# Fitting a minibinder to a bacterial cupin

A loop proline is the landmark of this site on a bacterial cupin, with several side chains of an 86-residue minibinder gathered around it. All structures and outcomes described here are computed, and none has been tested by experiment.

Target sequence: MKTDDLIRLLDLAPLPGEGGYFRRTHEGPTDPNGRAAYSVIYYLLTPDQPRSQLHWLPIAETYHFYLGDPVEMLILEKGTSGRTLILGQDIGAGQQVQMQVPANCWHGSHLMEGGEFALLGTTMTPGYMDQDYRPADRAGLQRQFPNHAQLIQTLTGEI

Starting binder: MSLAEALWEIYRKHENPGDAAREIIEYLRRNADRYGLVALRYLLFFIEFKAKFERGRISAEEADKVIERILRFLRKMEREGRYGFR

The predicted pose of the binder on its target:
């Protein structure tokens, strides 16, 4: 199955700034401040959109690996040295089919080299709102997490 | 006028996707205060997109598809009164 077919069949759009392709598929009832009780998306990484750029969210995000090739994720929690994991189907090799990014940290991810695509789902409870999203400061994160400086550079774009 | 209308107008003026991206970037920079976080996210997208296109990493046909998808999404969000990027 080609990536253009997935984008068309699942009605996905590019995710500006963060990267990848997405569509919100489900959400719970909205409170008076406009926040859904939960939100669920499809999220697709492809060779032309291979990265979820590092960003901070105040709400935990549960990831599900549905289909495709492995994704390396970087999680940068204050007070730690940071950590990586692989989302994917090879449980025996330690890849994770399901995991949760904690609230109040930075995270980003990328389709691993040679991959054709990775189709993920994510859920946030309560639901995502744009006011939550903070893009990374490359230099600031590299100072705080120097042992991940190269991956931070990769996941903050280039220029 | 809405951001979607402005960006579609710019896109339609250019046959070359790189030239469209350049003018879109200029527009977003000039109007950042007006559109806030939305402008920043689209600015980051088009800066990377333009670089990939100029390095030959994206064909002109692919480039048109990508730009049209993201601008259709922006128009849909504006029409629905939602500016959510997830």
């Amino acid at each position: 199955m080609k990536t253009d077919d997935l984008i068309r069949l699942l009605d996905l759009a590019p995710l500006p700034g963060e990267g990848g392709y997405f569509r919100r598929t489900h959400e719970g009832p909205t409170d008076p401040n406009g926040r859904a009780a939960y939100s669920v998306i499809y999220y697709l990484l492809t060779p032309d959109q291979p990265r979820s750029q590092l960003h901070w969210l105040p709400i935990a995000e549960t990831y599900h690996f549905y289909l495709g090739d492995p994704v390396e994720m970087l999680i940068l929690e204050k007070g730690t040295s940071g950590r990586t994991l692989i989302l994917g189907q090879d449980i025996g090799a330690g890849q994770q089919v399901q995991m949760q990014v904690p609230a109040n940290c930075w995270h980003g991810s990328h389709l691993m080299e040679g991959g054709e695509f990775a189709l993920l789902g994510t859920t946030m409870t309560p639901g995502y709102m744009d006011q939550d999203y903070r893009p990374a400061d490359r230099a600031g994160l590299q100072r705080q997490f120097p042992n991940h400086a190269q991956l931070i550079q990769t996941l903050t774009g280039e220029i | 006028m809405s951001l979607a209308e402005a960006l579609w107008e710019i896109y339609r003026k250019h046959e070359n996707p790189g030239d469209a991206a350049r003018e879109i970037i200029e527009y977003l920079r000039r109007n950042a205060d007006r559109y806030g976080l939305v402008a920043l996210r689209y600015l980051l997208f088009f800066i990377e997109f333009k670089a990939k296109f100029e390095r030959g990493r994206i064909s002109a046909e692919e480039a048109d598809k990508v730009i049209e998808r993201i601008l259709r999404f922006l128009r849909k969000m504006e029409r629905e009164g939602r500016y959510g990027f997830r």

The proline is target P16. Binder helix 3 lies along its loop, helix 4 runs past target P14 toward D4, and the binder's C-terminal tail reaches target E61 and Y128. Each step mutates the incumbent, the best design so far, and is compared with it. Residues belong to the binder unless marked as the target's.

## The tail and helix 4

Step 1, R86I at the tip of the tail, ranks lower. The arginine forms salt bridges with target E18 and E61, hydrogen-bonds to target H55 and rests against target Y128. Isoleucine cannot supply these polar side-chain interactions, a likely cause, although the variant's pose is too uncertain to inspect.

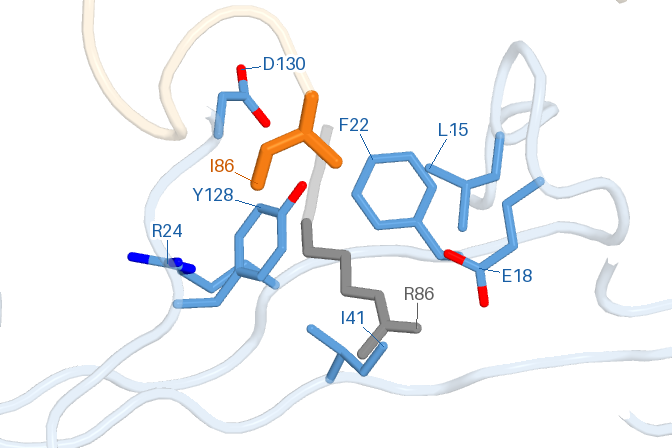
R86I laid onto the earlier pose near target E18, I41 and Y128, with the old side chain gray, the new one orange and target residues blue. Throughout, dashed lines are the polar contacts of just the one model drawn; the description keeps to bonds found in a majority of the models.

Step 2 combines E62R with G84R and is predicted to boost binding greatly. On helix 4, E62 has no steady partner, whereas R62 pairs with target D4 and D48 and hydrogen-bonds to target Y21. In the tail, G84 only grazes target D130, while R84 bridges to target E27 and lies against target R24 despite their like charges. Both arginines find acidic partners, so either may contribute, and both are carried forward.

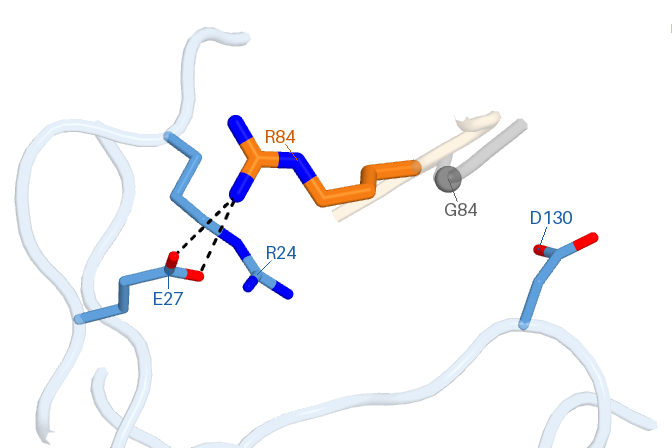
G84R with target R24, E27 and D130.

## Around the target's prolines

Step 3, F45H with F73D, is strongly disfavored by the calculation. F45 on helix 3 covers target P14 and P16, and F73 on helix 4 meets target A13 and F22. The variant cannot be placed reliably. Polar groups probably suit this nonpolar surface poorly, but the two effects are not separated.

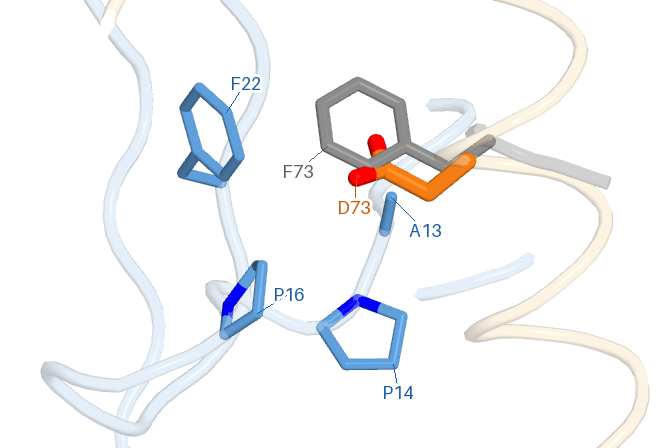
F73D laid onto the earlier pose, with target A13, P14, P16 and F22.

With F45Q alone, in step 4, the modelled interface deteriorates. Glutamine still touches target P16 but gives up target P14, and binder I70 loses its contact with target P16. An aromatic face seems better able to span both proline rings than a flexible amide.

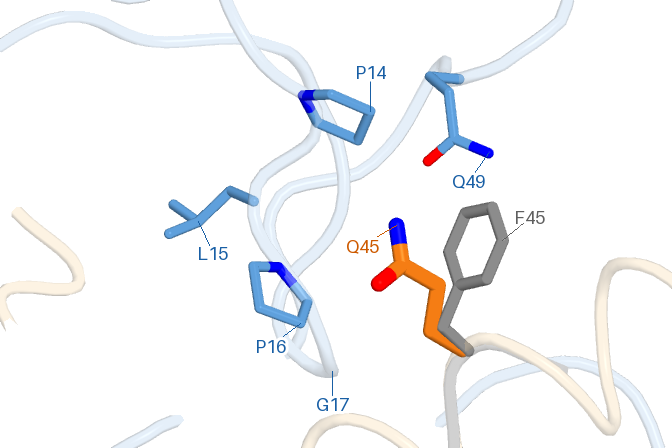
F45Q beside target P14, L15, P16 and G17.

Step 5 pairs R41H with R86M and ranks far lower. R41 on helix 3 lies against target P16 and Y133, hydrogen-bonds to the target's P16 backbone and Y128, and forms a salt bridge with target D130. No dependable pose emerges for the variant. Histidine lacks arginine's reach and methionine its charge, so both helix and tail may lose their hold.

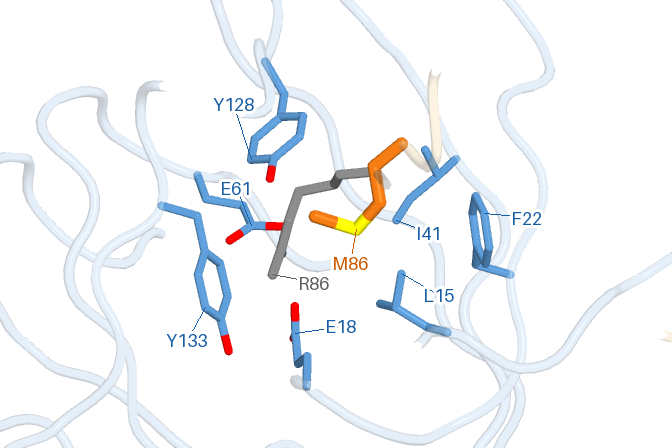
R86M among target E18, F22, I41, E61 and Y128.

For I70A in step 6, the predicted effect is positive. I70 on helix 4 sits against target P14 and P16, while alanine hardly reaches target P14. Elsewhere, E48 exchanges its hydrogen bond to target Q53 for one to the target E158 backbone, and F85 gains a backbone hydrogen bond with target D130. The lost packing does not explain the gain, though the binder may settle differently without isoleucine. A70 joins the incumbent.

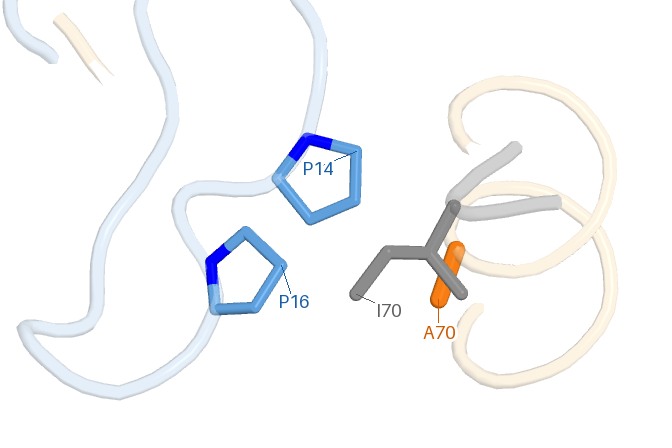
I70A next to target P14 and P16.

## The end of the tail

Step 7 introduces F85L and R86D, which are predicted to diminish binding sharply. F85 normally nestles against target P16 and D130, but the variant's placement is uncertain. Aspartate at 86 would face the target's E18 and E61, making repulsion plausible, although the leucine may share responsibility.

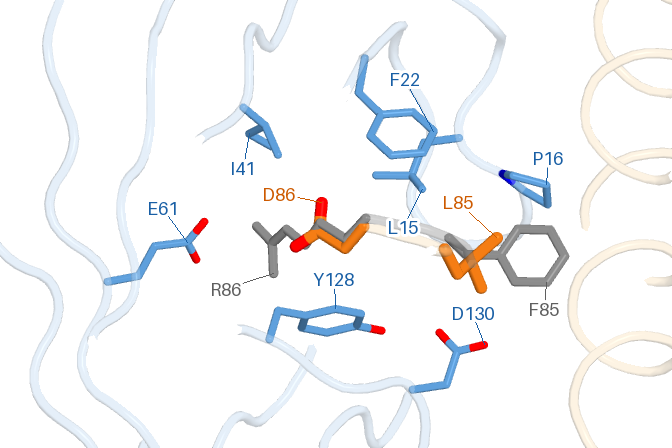
R86D and F85L with target P16, E61, Y128 and D130.

F85Y, the sole mutation in step 8, ranks far lower. Tyrosine packs against target L15 and P16 but loses both the packing and the backbone hydrogen bond at target D130. Binder E48 also parts from target E158. Since only a hydroxyl is added, the site appears to have little tolerance for extra size or polarity at the ring's tip.

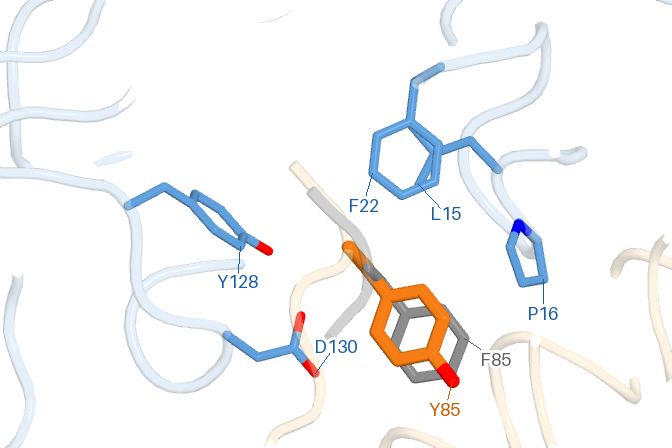
F85Y with target L15, P16, F22, Y128 and D130.

In step 9, L44Q with F85M, the modelled interface deteriorates markedly. Q44 on helix 3 touches target G17 as leucine does, and M85 retains the contacts with target P16 and D130. E48 again leaves target E158, but the local contacts do not explain so large a drop.

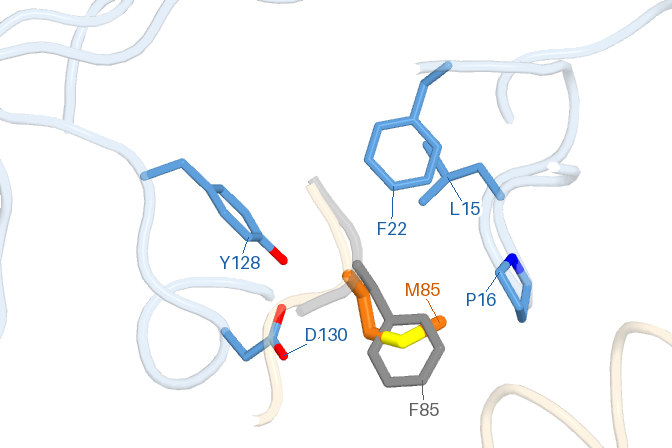
F85M near target P16, Y128 and D130.

## The faces of helices 3 and 4

Step 10, I58L with A70L, is favored by the calculation. Loop position 58 has no steady target contact before or after. L70 restores packing against target P14 and P16, while R62 regains target Y21 and R69 shifts from target D4 to target D11 and the L12 backbone. Leucine branches farther from the backbone than isoleucine and may fit this helical position more comfortably, although I58L could also contribute. Both mutations enter the incumbent.

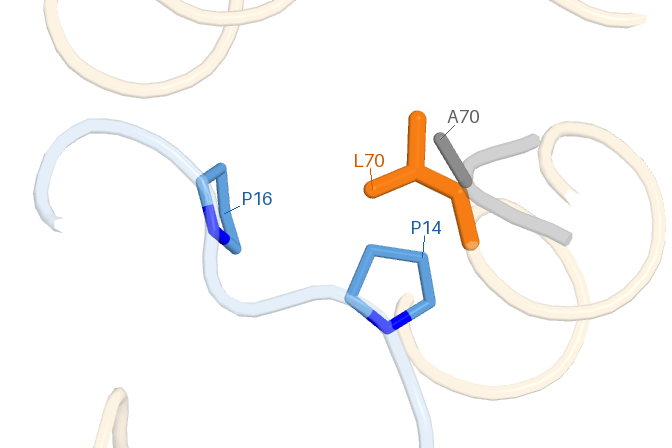
A70L beside target P14 and P16.

The predicted effect of E48T with R62E, in step 11, is negative. T48 on helix 3 touches target I159 but forfeits the salt bridge to target R51. Returning 62 to glutamate removes its links to target D4, D48 and Y21. Lost charge pairing at either position could account for the result.

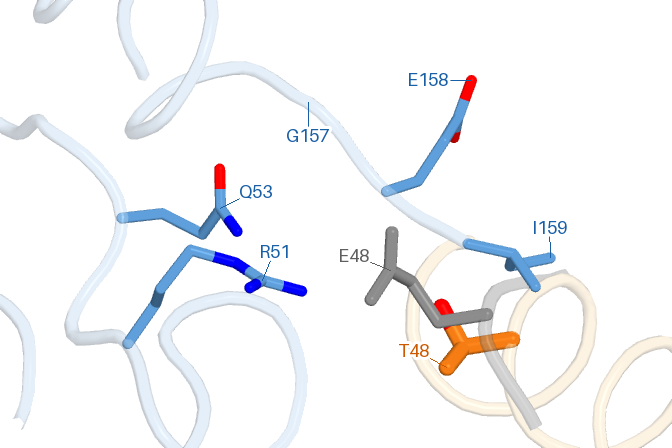
E48T with target R51, Q53, E158 and I159.

Step 12, R41W, is predicted to diminish binding substantially. Tryptophan lies against target P16, G17 and Y133 but makes none of the arginine's hydrogen bonds. L44 also loses target G17, and F85 loses target P16. Bulk apparently cannot replace a slender side chain that both packs and donates hydrogen bonds.

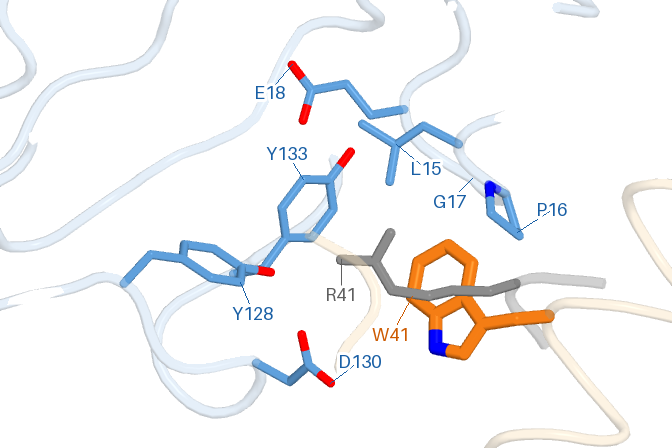
R41W among target P16, G17, Y128 and Y133.

K65Y and R72K, in step 13, leave the ranking essentially unchanged. On helix 4, position 65 trades a salt bridge with target D4 for packing against target I7, and the salt bridge from 72 to target D11 dwindles to a glancing contact. These bridges may be dispensable, or the changes may offset each other. The incumbent stays.

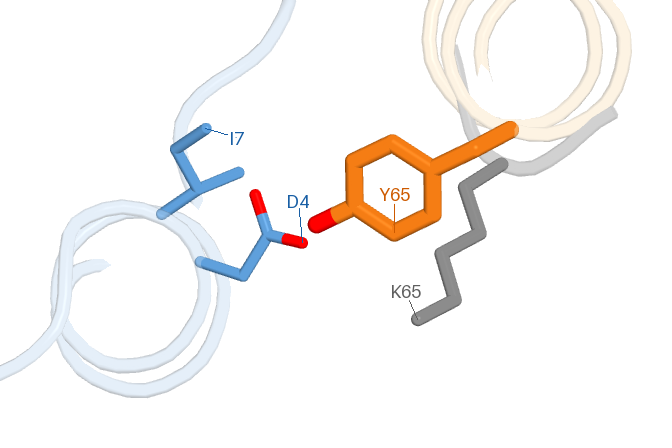
K65Y with target D4 and I7.

## Packing and polar contacts in the tail and helix 4

Step 14 makes Y83F and F85N, and the predicted effect is strongly negative. Either ring at tail position 83 only brushes target D130. N85 replaces phenylalanine's packing with a hydrogen bond to the target P16 backbone, while R41 loses its own bonds to that backbone and to target Y128. The damage may therefore spread from the tail to helix 3.

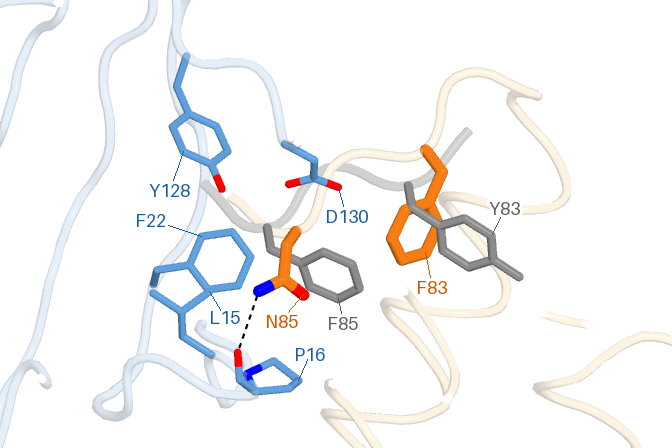
F85N and Y83F near target P16, Y128 and D130.

Step 15, F73L, ranks about level with the incumbent and is not kept. Leucine preserves the packing against target A13 and F22, although K65 loses its bridge to target D4. Nonpolar contact seems to matter more here than aromatic character.

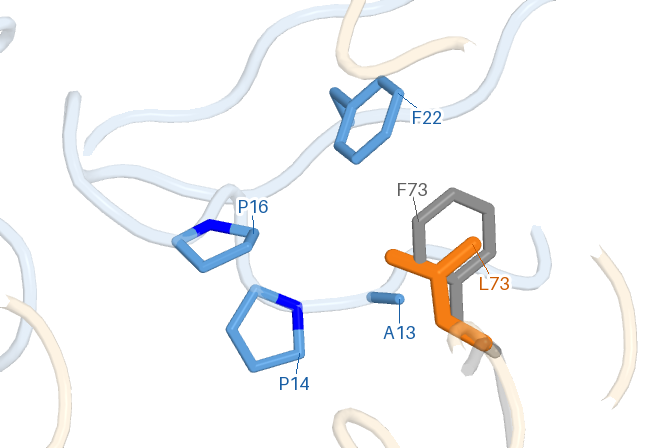
F73L with target A13, P14, P16 and F22.

V66I with R69Y, in step 16, is heavily disfavored by the calculation. Position 66 on helix 4 remains at the fringe of target P14, Y21 and D48. Y69 rests on target I7 and P14 but lacks arginine's salt bridge to target D11 and hydrogen bond to the target L12 backbone. Those losses offer the likelier explanation, though V66I is not tested separately.

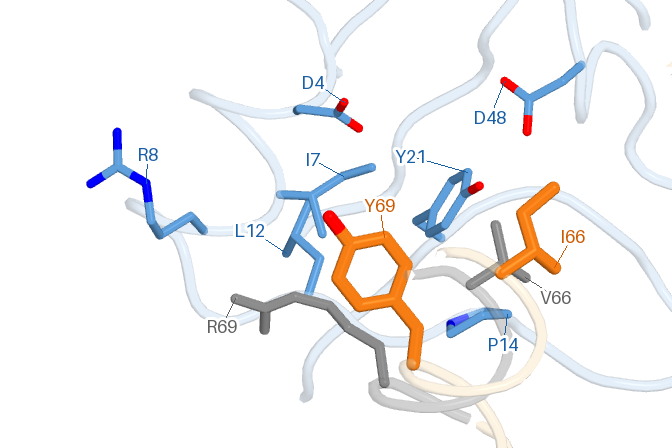
R69Y and V66I among target I7, L12, P14, Y21 and D48.

Step 17 joins F73I to F85K and ranks far lower. The mutations remove the rings that meet target A13 and F22 and target P16 and D130, respectively, and leave no trustworthy pose. Because 73 tolerates leucine, the charged lysine is the stronger suspect, but isoleucine need not behave like leucine.

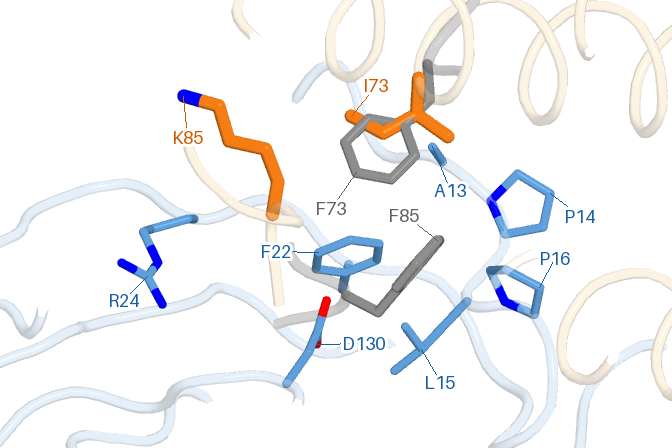
F85K and F73I laid onto the earlier pose, with target A13, P16, F22 and D130.

R86L, in step 18, is predicted to diminish binding. Leucine keeps the backbone hydrogen bond with target R24 and packs against target L15, F22 and Y128, yet loses the polar links to target E18, E61 and H55. As with isoleucine, a nonpolar side chain appears unable to stand in for arginine.

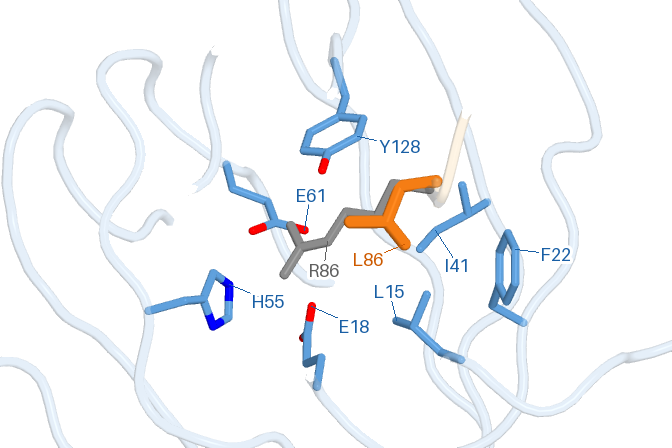
R86L among target L15, E18, F22, H55, E61 and Y128.

## The whole interface

The best design overall is the incumbent from step 10. It carries I58L, E62R, I70L and G84R relative to the start and ranks far higher.

Final binder: MSLAEALWEIYRKHENPGDAAREIIEYLRRNADRYGLVALRYLLFFIEFKAKFERGRLSAERADKVIERLLRFLRKMEREGRYRFR

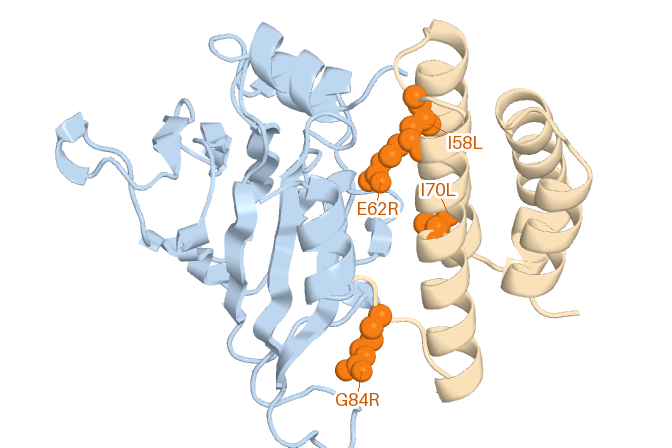
The final complex, with the target pale blue, the binder pale orange and side chains that differ from the start as orange spheres.

The predictions favor a binder that covers the target's prolines with nonpolar side chains and meets the surrounding acids with arginines. Single mutations give the clearest support for four positions: arginine at 41 to hydrogen-bond with the target's P16 loop and Y128, phenylalanine at 45 across target P14 and P16, phenylalanine at 85 against target P16 and D130, and arginine at 86 for target E18, E61 and H55. Paired mutations suggest, less directly, arginines at 62, 69 and 84 and a glutamate at 48 opposite target R51.

Position 73 accepts phenylalanine or leucine, and designs with alanine or leucine at 70 rank above those with isoleucine. Positions 65 and 72 appear more forgiving. The calculations argue against placing acids opposite the target's acidic patches, putting polar groups on its nonpolar surface, trading hydrogen-bonding arginines for hydrophobic bulk, or altering F85 by even a hydroxyl.